Client: My target is the SAND domain of Drosophila Deformed epidermal autoregulatory factor 1: SENPSTQHNEVFQIRCKTTCAELYRSKLGSGGRGRCVKYKDKWHTPSEFEHVCGRGSSKDWKRSIKYGGKSLQSLIDEGTLT

The starting antibody Fv is: VH: QVQLVQSGAEVKKPGSSVKVSCKASGYTFTYYFMHWVRQAPGQGLEWMGIIDPGLGDTYYNQRFKGRVTITADESTSTAYMELSSLRSEDTAVYYCARDANYNFALAYWGQGTLVTVSS VL: DIVMTQTPLSLSVTPGQPASISCRSSQSVLFGSYNNNLHWYLQKPGQSPQLLIYKGSNRASGVPDRFSGSGSGTDFTLKISRVEAEDVGVYYCMQSLTIPYTFGQGTKLEIK

Predicted complex (target, then binder):
């Protein structure tokens, strides 16, 4: 299990298609509208990052974006991501 | 428990195709990537490709481009890998594998499917 | 593609003695400050690969503490503090930062 007291617990390495970025859990915001995704030193909402990775037309960032083997939808369902 | 159960061994002739199945259980199939990895006898591991079963996206190792097709059937929680235009060099054990929950290591592996290509 | 190079390719070890295996990547597999996308597997004879170490240094569930991983970026090491008979097999490193995922050539560990 993860160390809950370190920077790693706040910041997830995420992937959308072949593009990696950092998700800051505390910045997700209501309905995922926060600029919580850091990519190439710029901040994005999950939807904006989905667009950056080439899936903008899908409008389904919860399924498009993964943390390890898990979609963000899976993390939301289990309570890891609020 | 996460389980990945693969179809049985196959013997094929050069020029034909093979389709290996991987039935997943113990988790929500559409929430995780599924990978395929092969190993020729006495050789190392070679990553073949990946599918997102929920979205249908696939990405292949360029070494196999044009010969490998990976698909998934959500209704049966089963992924498939089809390799066409078989050669003797394709004799290998083929594995399906799933990512770990919170990292990109391949933590869960099927039992492997031996495909033998001989004339 | 990121090339993963293991040394040595073969090890013969007296039981109870340590073993060390090196894995070097052609480019860094570190993402951000802390995420080394480097993993170690053991394939015992006749079995599927099993995950030993993830993200450079974290032991997978059920892996004995005699196994440890270290390193960052491009240079990684797997150590076995005291080799036992059940440790026989082929050890692989793998990077998961970029697609295609790539493995080292393998290091065969034998008991002498």

How does it sit?

Consultant: The structures and binding effects here are all predictions, and experiments could show otherwise. Numbering is sequential along each chain; H: and L: mark the antibody's heavy and light chains, and target residues have no prefix.

CDR-H3 lies along Y67 to K70, with H:F104 reaching the strand carrying Q13 and R15. In CDR-H2, H:D52 and H:D57 form salt bridges with K66 and R55. CDR-H1 reaches the helix bearing S74 and D77, while the light chain hydrogen-bonds to Q13 and R15.

Client: What does L:L97Y do?

Consultant: Predicted binding is about unchanged, so leucine stays. Its CDR-L3 backbone hydrogen-bonds to R15, whereas tyrosine only grazes R15 and C20.

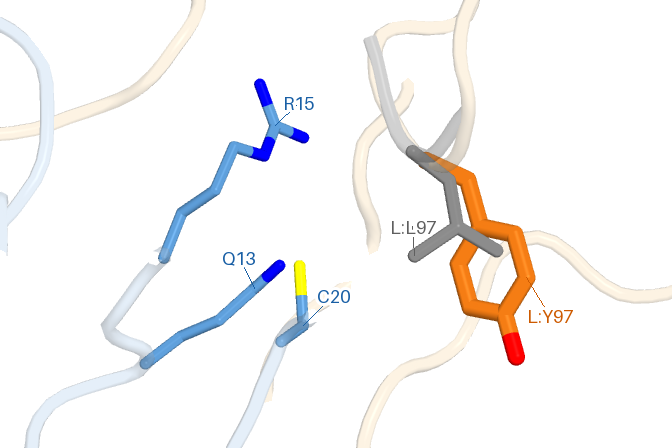
L:L97Y near Q13, R15 and C20, with the old side chain gray, the new one orange and target residues blue. Only one of the repeated predictions is pictured each time, with dashes for its possible hydrogen bonds; the text counts only contacts that most of the models share.

Client: And H:N101D/H:F104W?

Consultant: A predicted gain, making this the best design so far. In CDR-H3, aspartate adds a salt bridge to K70, which asparagine merely rests against. Tryptophan keeps phenylalanine's contacts with Q13, R15 and G68, spreads onto I14, K66, Y67 and G69, and makes a backbone hydrogen bond with G68. Charge pairing and broader packing could both help; this mutant cannot separate them.

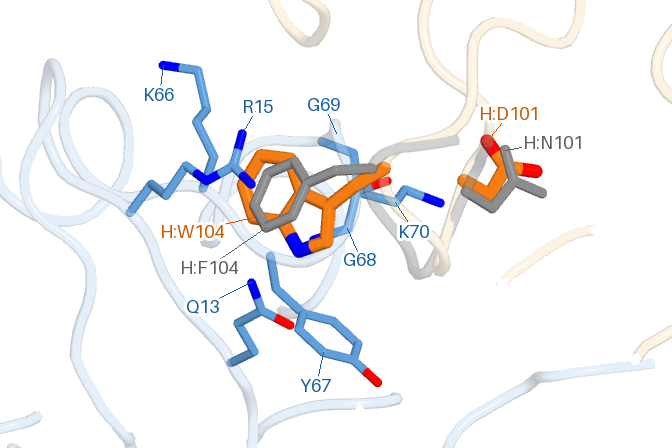
H:N101D/H:F104W with Q13, R15 and K66 to K70.

Client: What about H:D101Q/L:N37T?

Consultant: It is predicted to bind far worse and is dropped. The swaps remove the charge facing K70 and the amide bonded to Q13. No reliable pose emerges, so the new contacts are unknown.

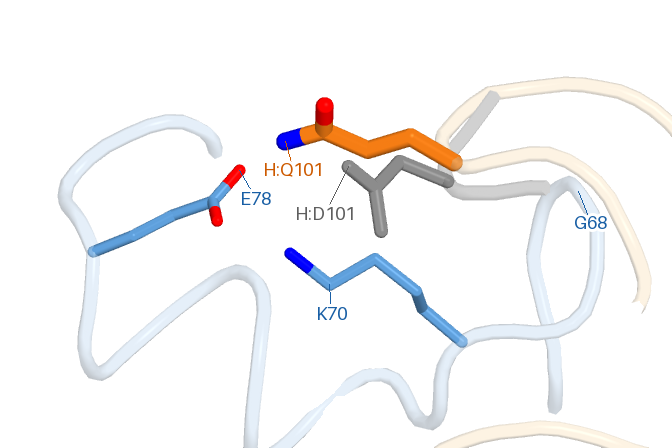
H:D101Q with G68, K70 and E78.

Client: How does L:G32R fare?

Consultant: It slightly outperforms in silico and is carried forward. Glycine in CDR-L1 hardly reaches E22, while arginine lies against it and forms a salt bridge. The bridge from H:D101 to K70 drops out, perhaps limiting the benefit.

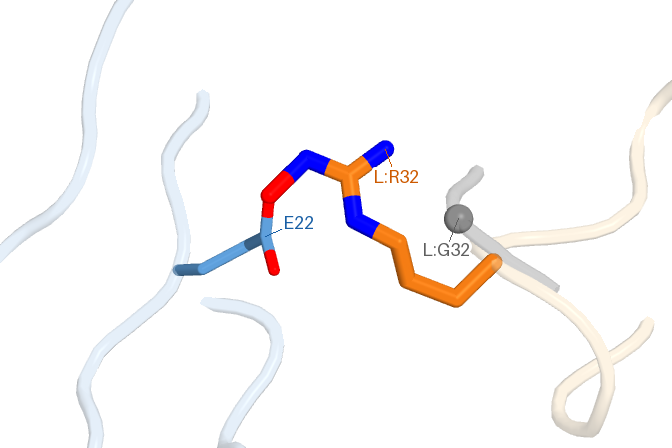
L:G32R beside E22.

Client: And H:W104L?

Consultant: A predicted loss, so tryptophan stays. Leucine touches only R15 and G68, without tryptophan's hydrogen bonds to the Q13 and G68 backbones. The pose shifts, and H:Y31 loses its bonds to S71 and D77. The large ring probably anchors the antibody between strand and loop.

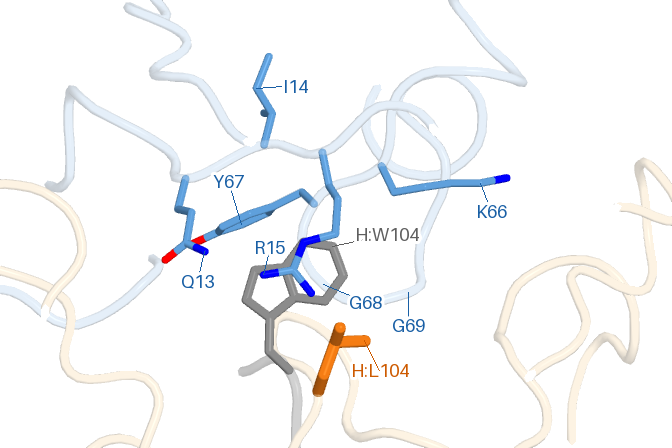
H:W104L with Q13 to R15 and K66 to G69.

Client: What happens with H:F33Y/H:A100S?

Consultant: This mutant is predicted to bind better and becomes the best design so far. H:Y33 keeps the packing against K66 and adds a backbone hydrogen bond with G69. H:S100 gives up alanine's contact with E2 and just brushes G68 and G69. Elsewhere, L:Y34 gains a bond to E22. The new bonds may explain the result, but neither swap can be credited alone.

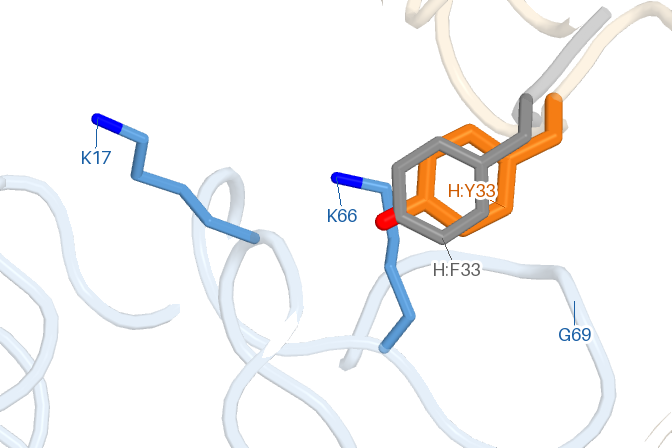
H:F33Y near K17, K66 and G69.

Client: And H:D99N/L:R32G?

Consultant: A large predicted loss; neither is kept. Glycine forfeits the E22 salt bridge. H:N99 rests on G69 as aspartate does, but H:Y33 loses its bond there. Since adding the arginine helps only slightly, I suspect H:D99N also contributes.

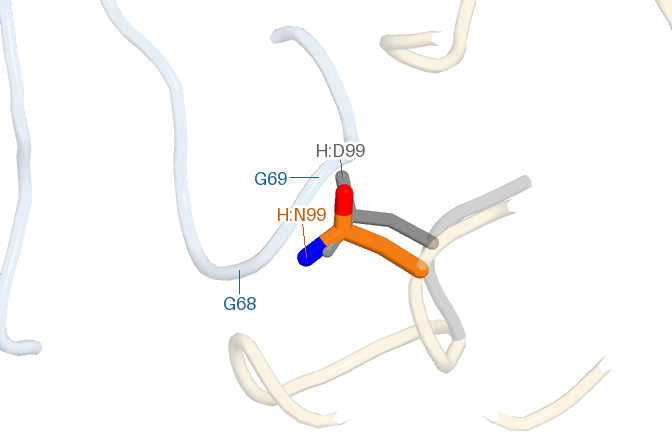
H:D99N beside G68 and G69.

Client: What of H:D99Q/H:W104S?

Consultant: It underperforms by a wide margin in silico and is set aside. Glutamine retains the G69 contact and adds a bond to the G68 backbone, but serine scarcely meets G68. Losing tryptophan's broad packing is a likely cause, consistent with H:W104L, though glutamine may share the blame.

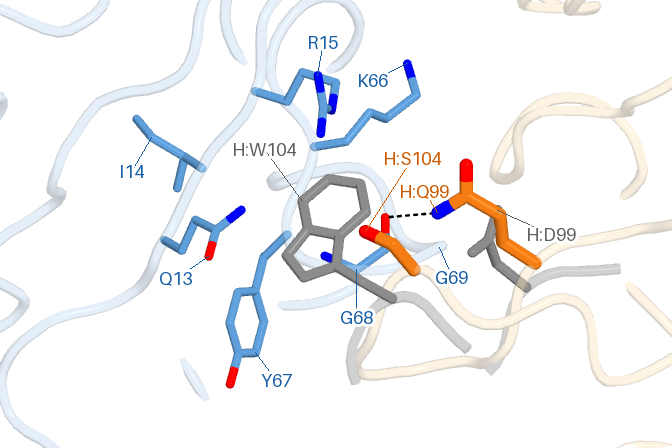
H:D99Q/H:W104S with Q13 to R15 and K66 to G69.

Client: And H:D101Q alone?

Consultant: It is predicted to bind worse, so aspartate stays. In the best design so far, H:D101 again forms its salt bridge with K70; neutral glutamine only skims Y67, G68 and K70. That suggests the negative charge matters.

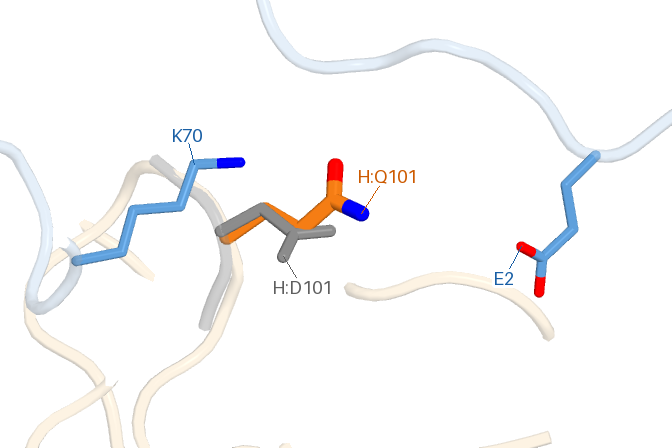
H:D101Q near E2 and K70.

Client: How about H:M34I/H:N103D?

Consultant: A slight predicted loss, and the pair is dropped. Neither residue at H:34 holds a target contact. H:D103 turns a faint touch on G68 into a backbone hydrogen bond, but the bonds from H:Y33 to G69 and L:Y34 to E22 disappear, possibly outweighing it.

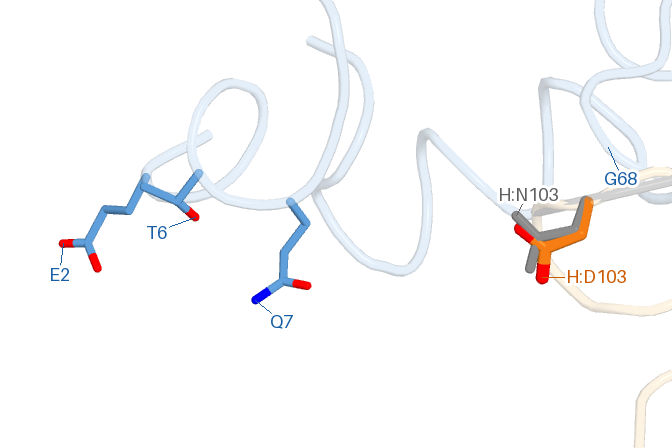
H:N103D with E2, T6, Q7 and G68.

Client: What does L:N37Y do?

Consultant: It comes out level in silico, so asparagine remains. Tyrosine loses the Q13 hydrogen bond, and H:W104 loses packing against Q13 and I14. New bonds from CDR-H3 to E2 may compensate.

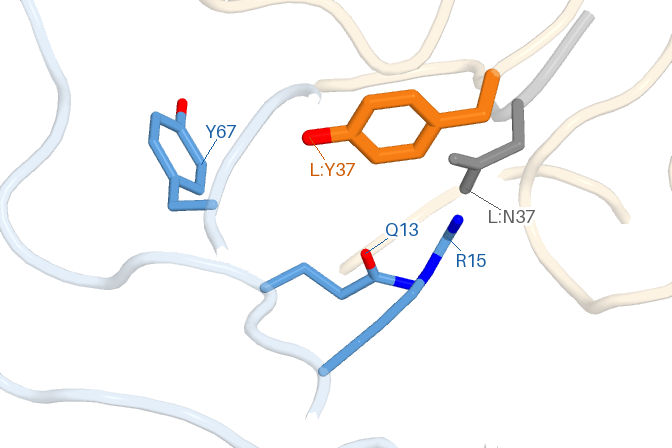
L:N37Y near Q13, R15 and Y67.

Client: And L:P100L?

Consultant: A predicted gain, giving a new best design so far. Neither proline nor leucine makes lasting contact with the target. Nearby, R15 exchanges a hydrogen bond with L:Y101 for one with the L:L97 backbone. Removing proline's constraint may let CDR-L3 settle differently, but the contacts alone do not explain the result.

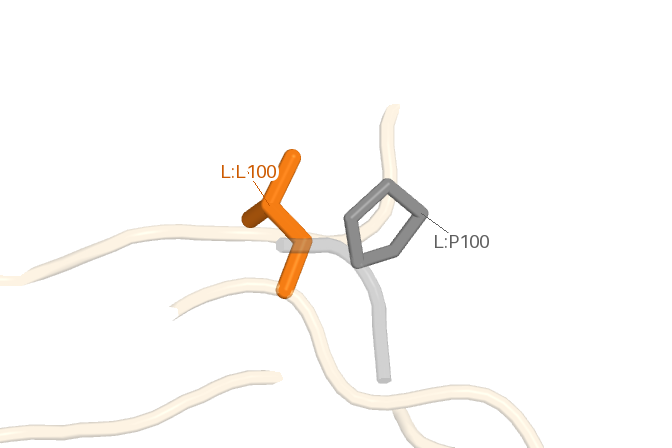
L:P100L, with no target residue close enough to draw.

Client: What about H:D99N/H:S100G?

Consultant: This one underperforms in silico and is not kept. Both positions touch the target much as before, yet H:D101 loses its K70 salt bridge, and H:W104 its Q13 bond and I14 contact. The swaps may disturb the shape of CDR-H3.

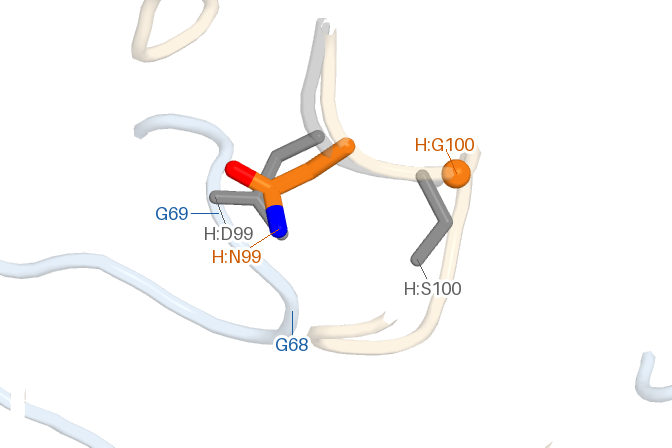
H:D99N/H:S100G beside G68 and G69.

Client: And L:Y101Q?

Consultant: Predicted binding holds steady, and tyrosine stays. Both residues only graze R15, so the ring seems to contribute little here.

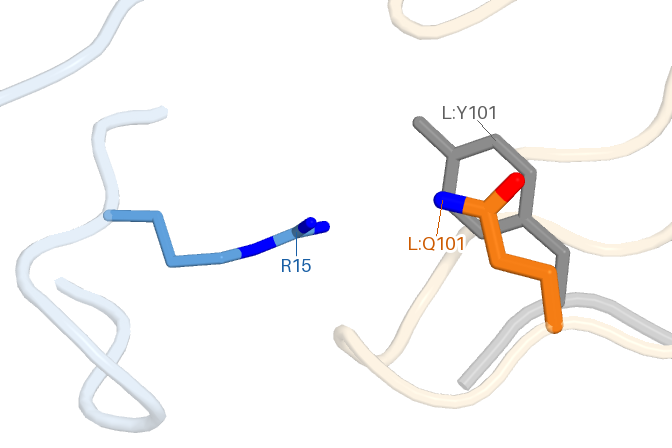
L:Y101Q beside R15.

Client: How does H:Y31Q/H:L55Q compare?

Consultant: Roughly a tie in silico, so neither is adopted. H:Q31 preserves the bonds to S71 and D77, trading Q73 packing for a bond to S74. H:Q55 keeps leucine's contacts with R55, R63 and S64, adding bonds to R55 and S64. Extra hydrogen bonds may only repay the cost of taking polar groups out of water.

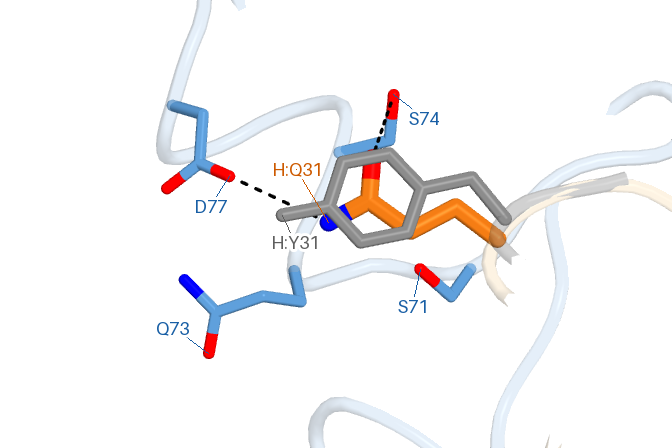
H:Y31Q with S71, Q73, S74 and D77.

Client: And L:Y34T?

Consultant: No real change is predicted, and tyrosine is retained. Threonine loses the hydrogen bond to E22, which appears dispensable, perhaps because L:R32 also engages that residue.

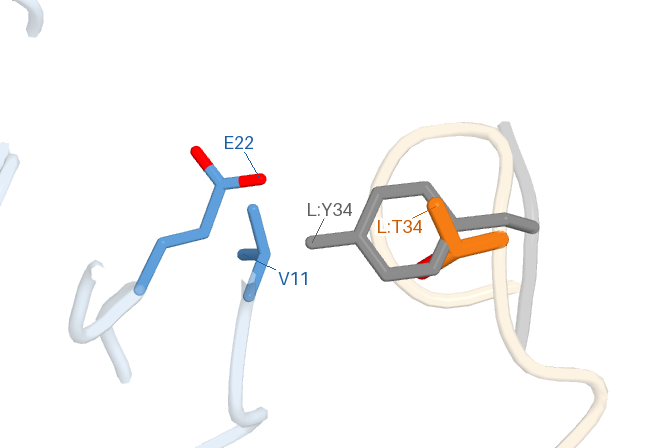
L:Y34T near V11 and E22.

Client: Which design is best overall?

Consultant: The one carrying H:F33Y/H:A100S/H:N101D/H:F104W/L:G32R/L:P100L. It is predicted to bind far better than the start, with a confidently modelled interface.

Its sequence is: VH: QVQLVQSGAEVKKPGSSVKVSCKASGYTFTYYYMHWVRQAPGQGLEWMGIIDPGLGDTYYNQRFKGRVTITADESTSTAYMELSSLRSEDTAVYYCARDSDYNWALAYWGQGTLVTVSS VL: DIVMTQTPLSLSVTPGQPASISCRSSQSVLFRSYNNNLHWYLQKPGQSPQLLIYKGSNRASGVPDRFSGSGSGTDFTLKISRVEAEDVGVYYCMQSLTILYTFGQGTKLEIK

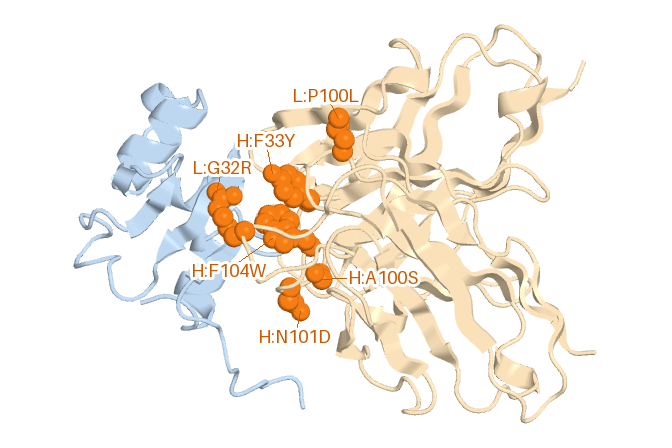
The final complex, with the target pale blue, the antibody pale orange and side chains that differ from the start as orange spheres.

Client: What does this target want from a binder?

Consultant: The predictions most clearly favor tryptophan at H:104, spanning Q13 to R15 and K66 to G69, and aspartate at H:101, facing K70. Arginine at L:32, opposite E22, adds a little. They also favor leucine over proline at L:100, and H:Y33 together with H:S100. The acidic H:D52 and H:D57 meet K66 and R55, and aromatic H:Y102 lies against Y67, K70 and L75, though no mutant tests those positions.

Avoid smaller side chains at H:104 and neutralizing H:D101. Be wary of replacing H:D99: every mutant doing so underperforms in silico, although always alongside another swap. Added bulk or hydrogen bonds alone do not ensure a predicted gain, so check what each swap does to neighboring contacts.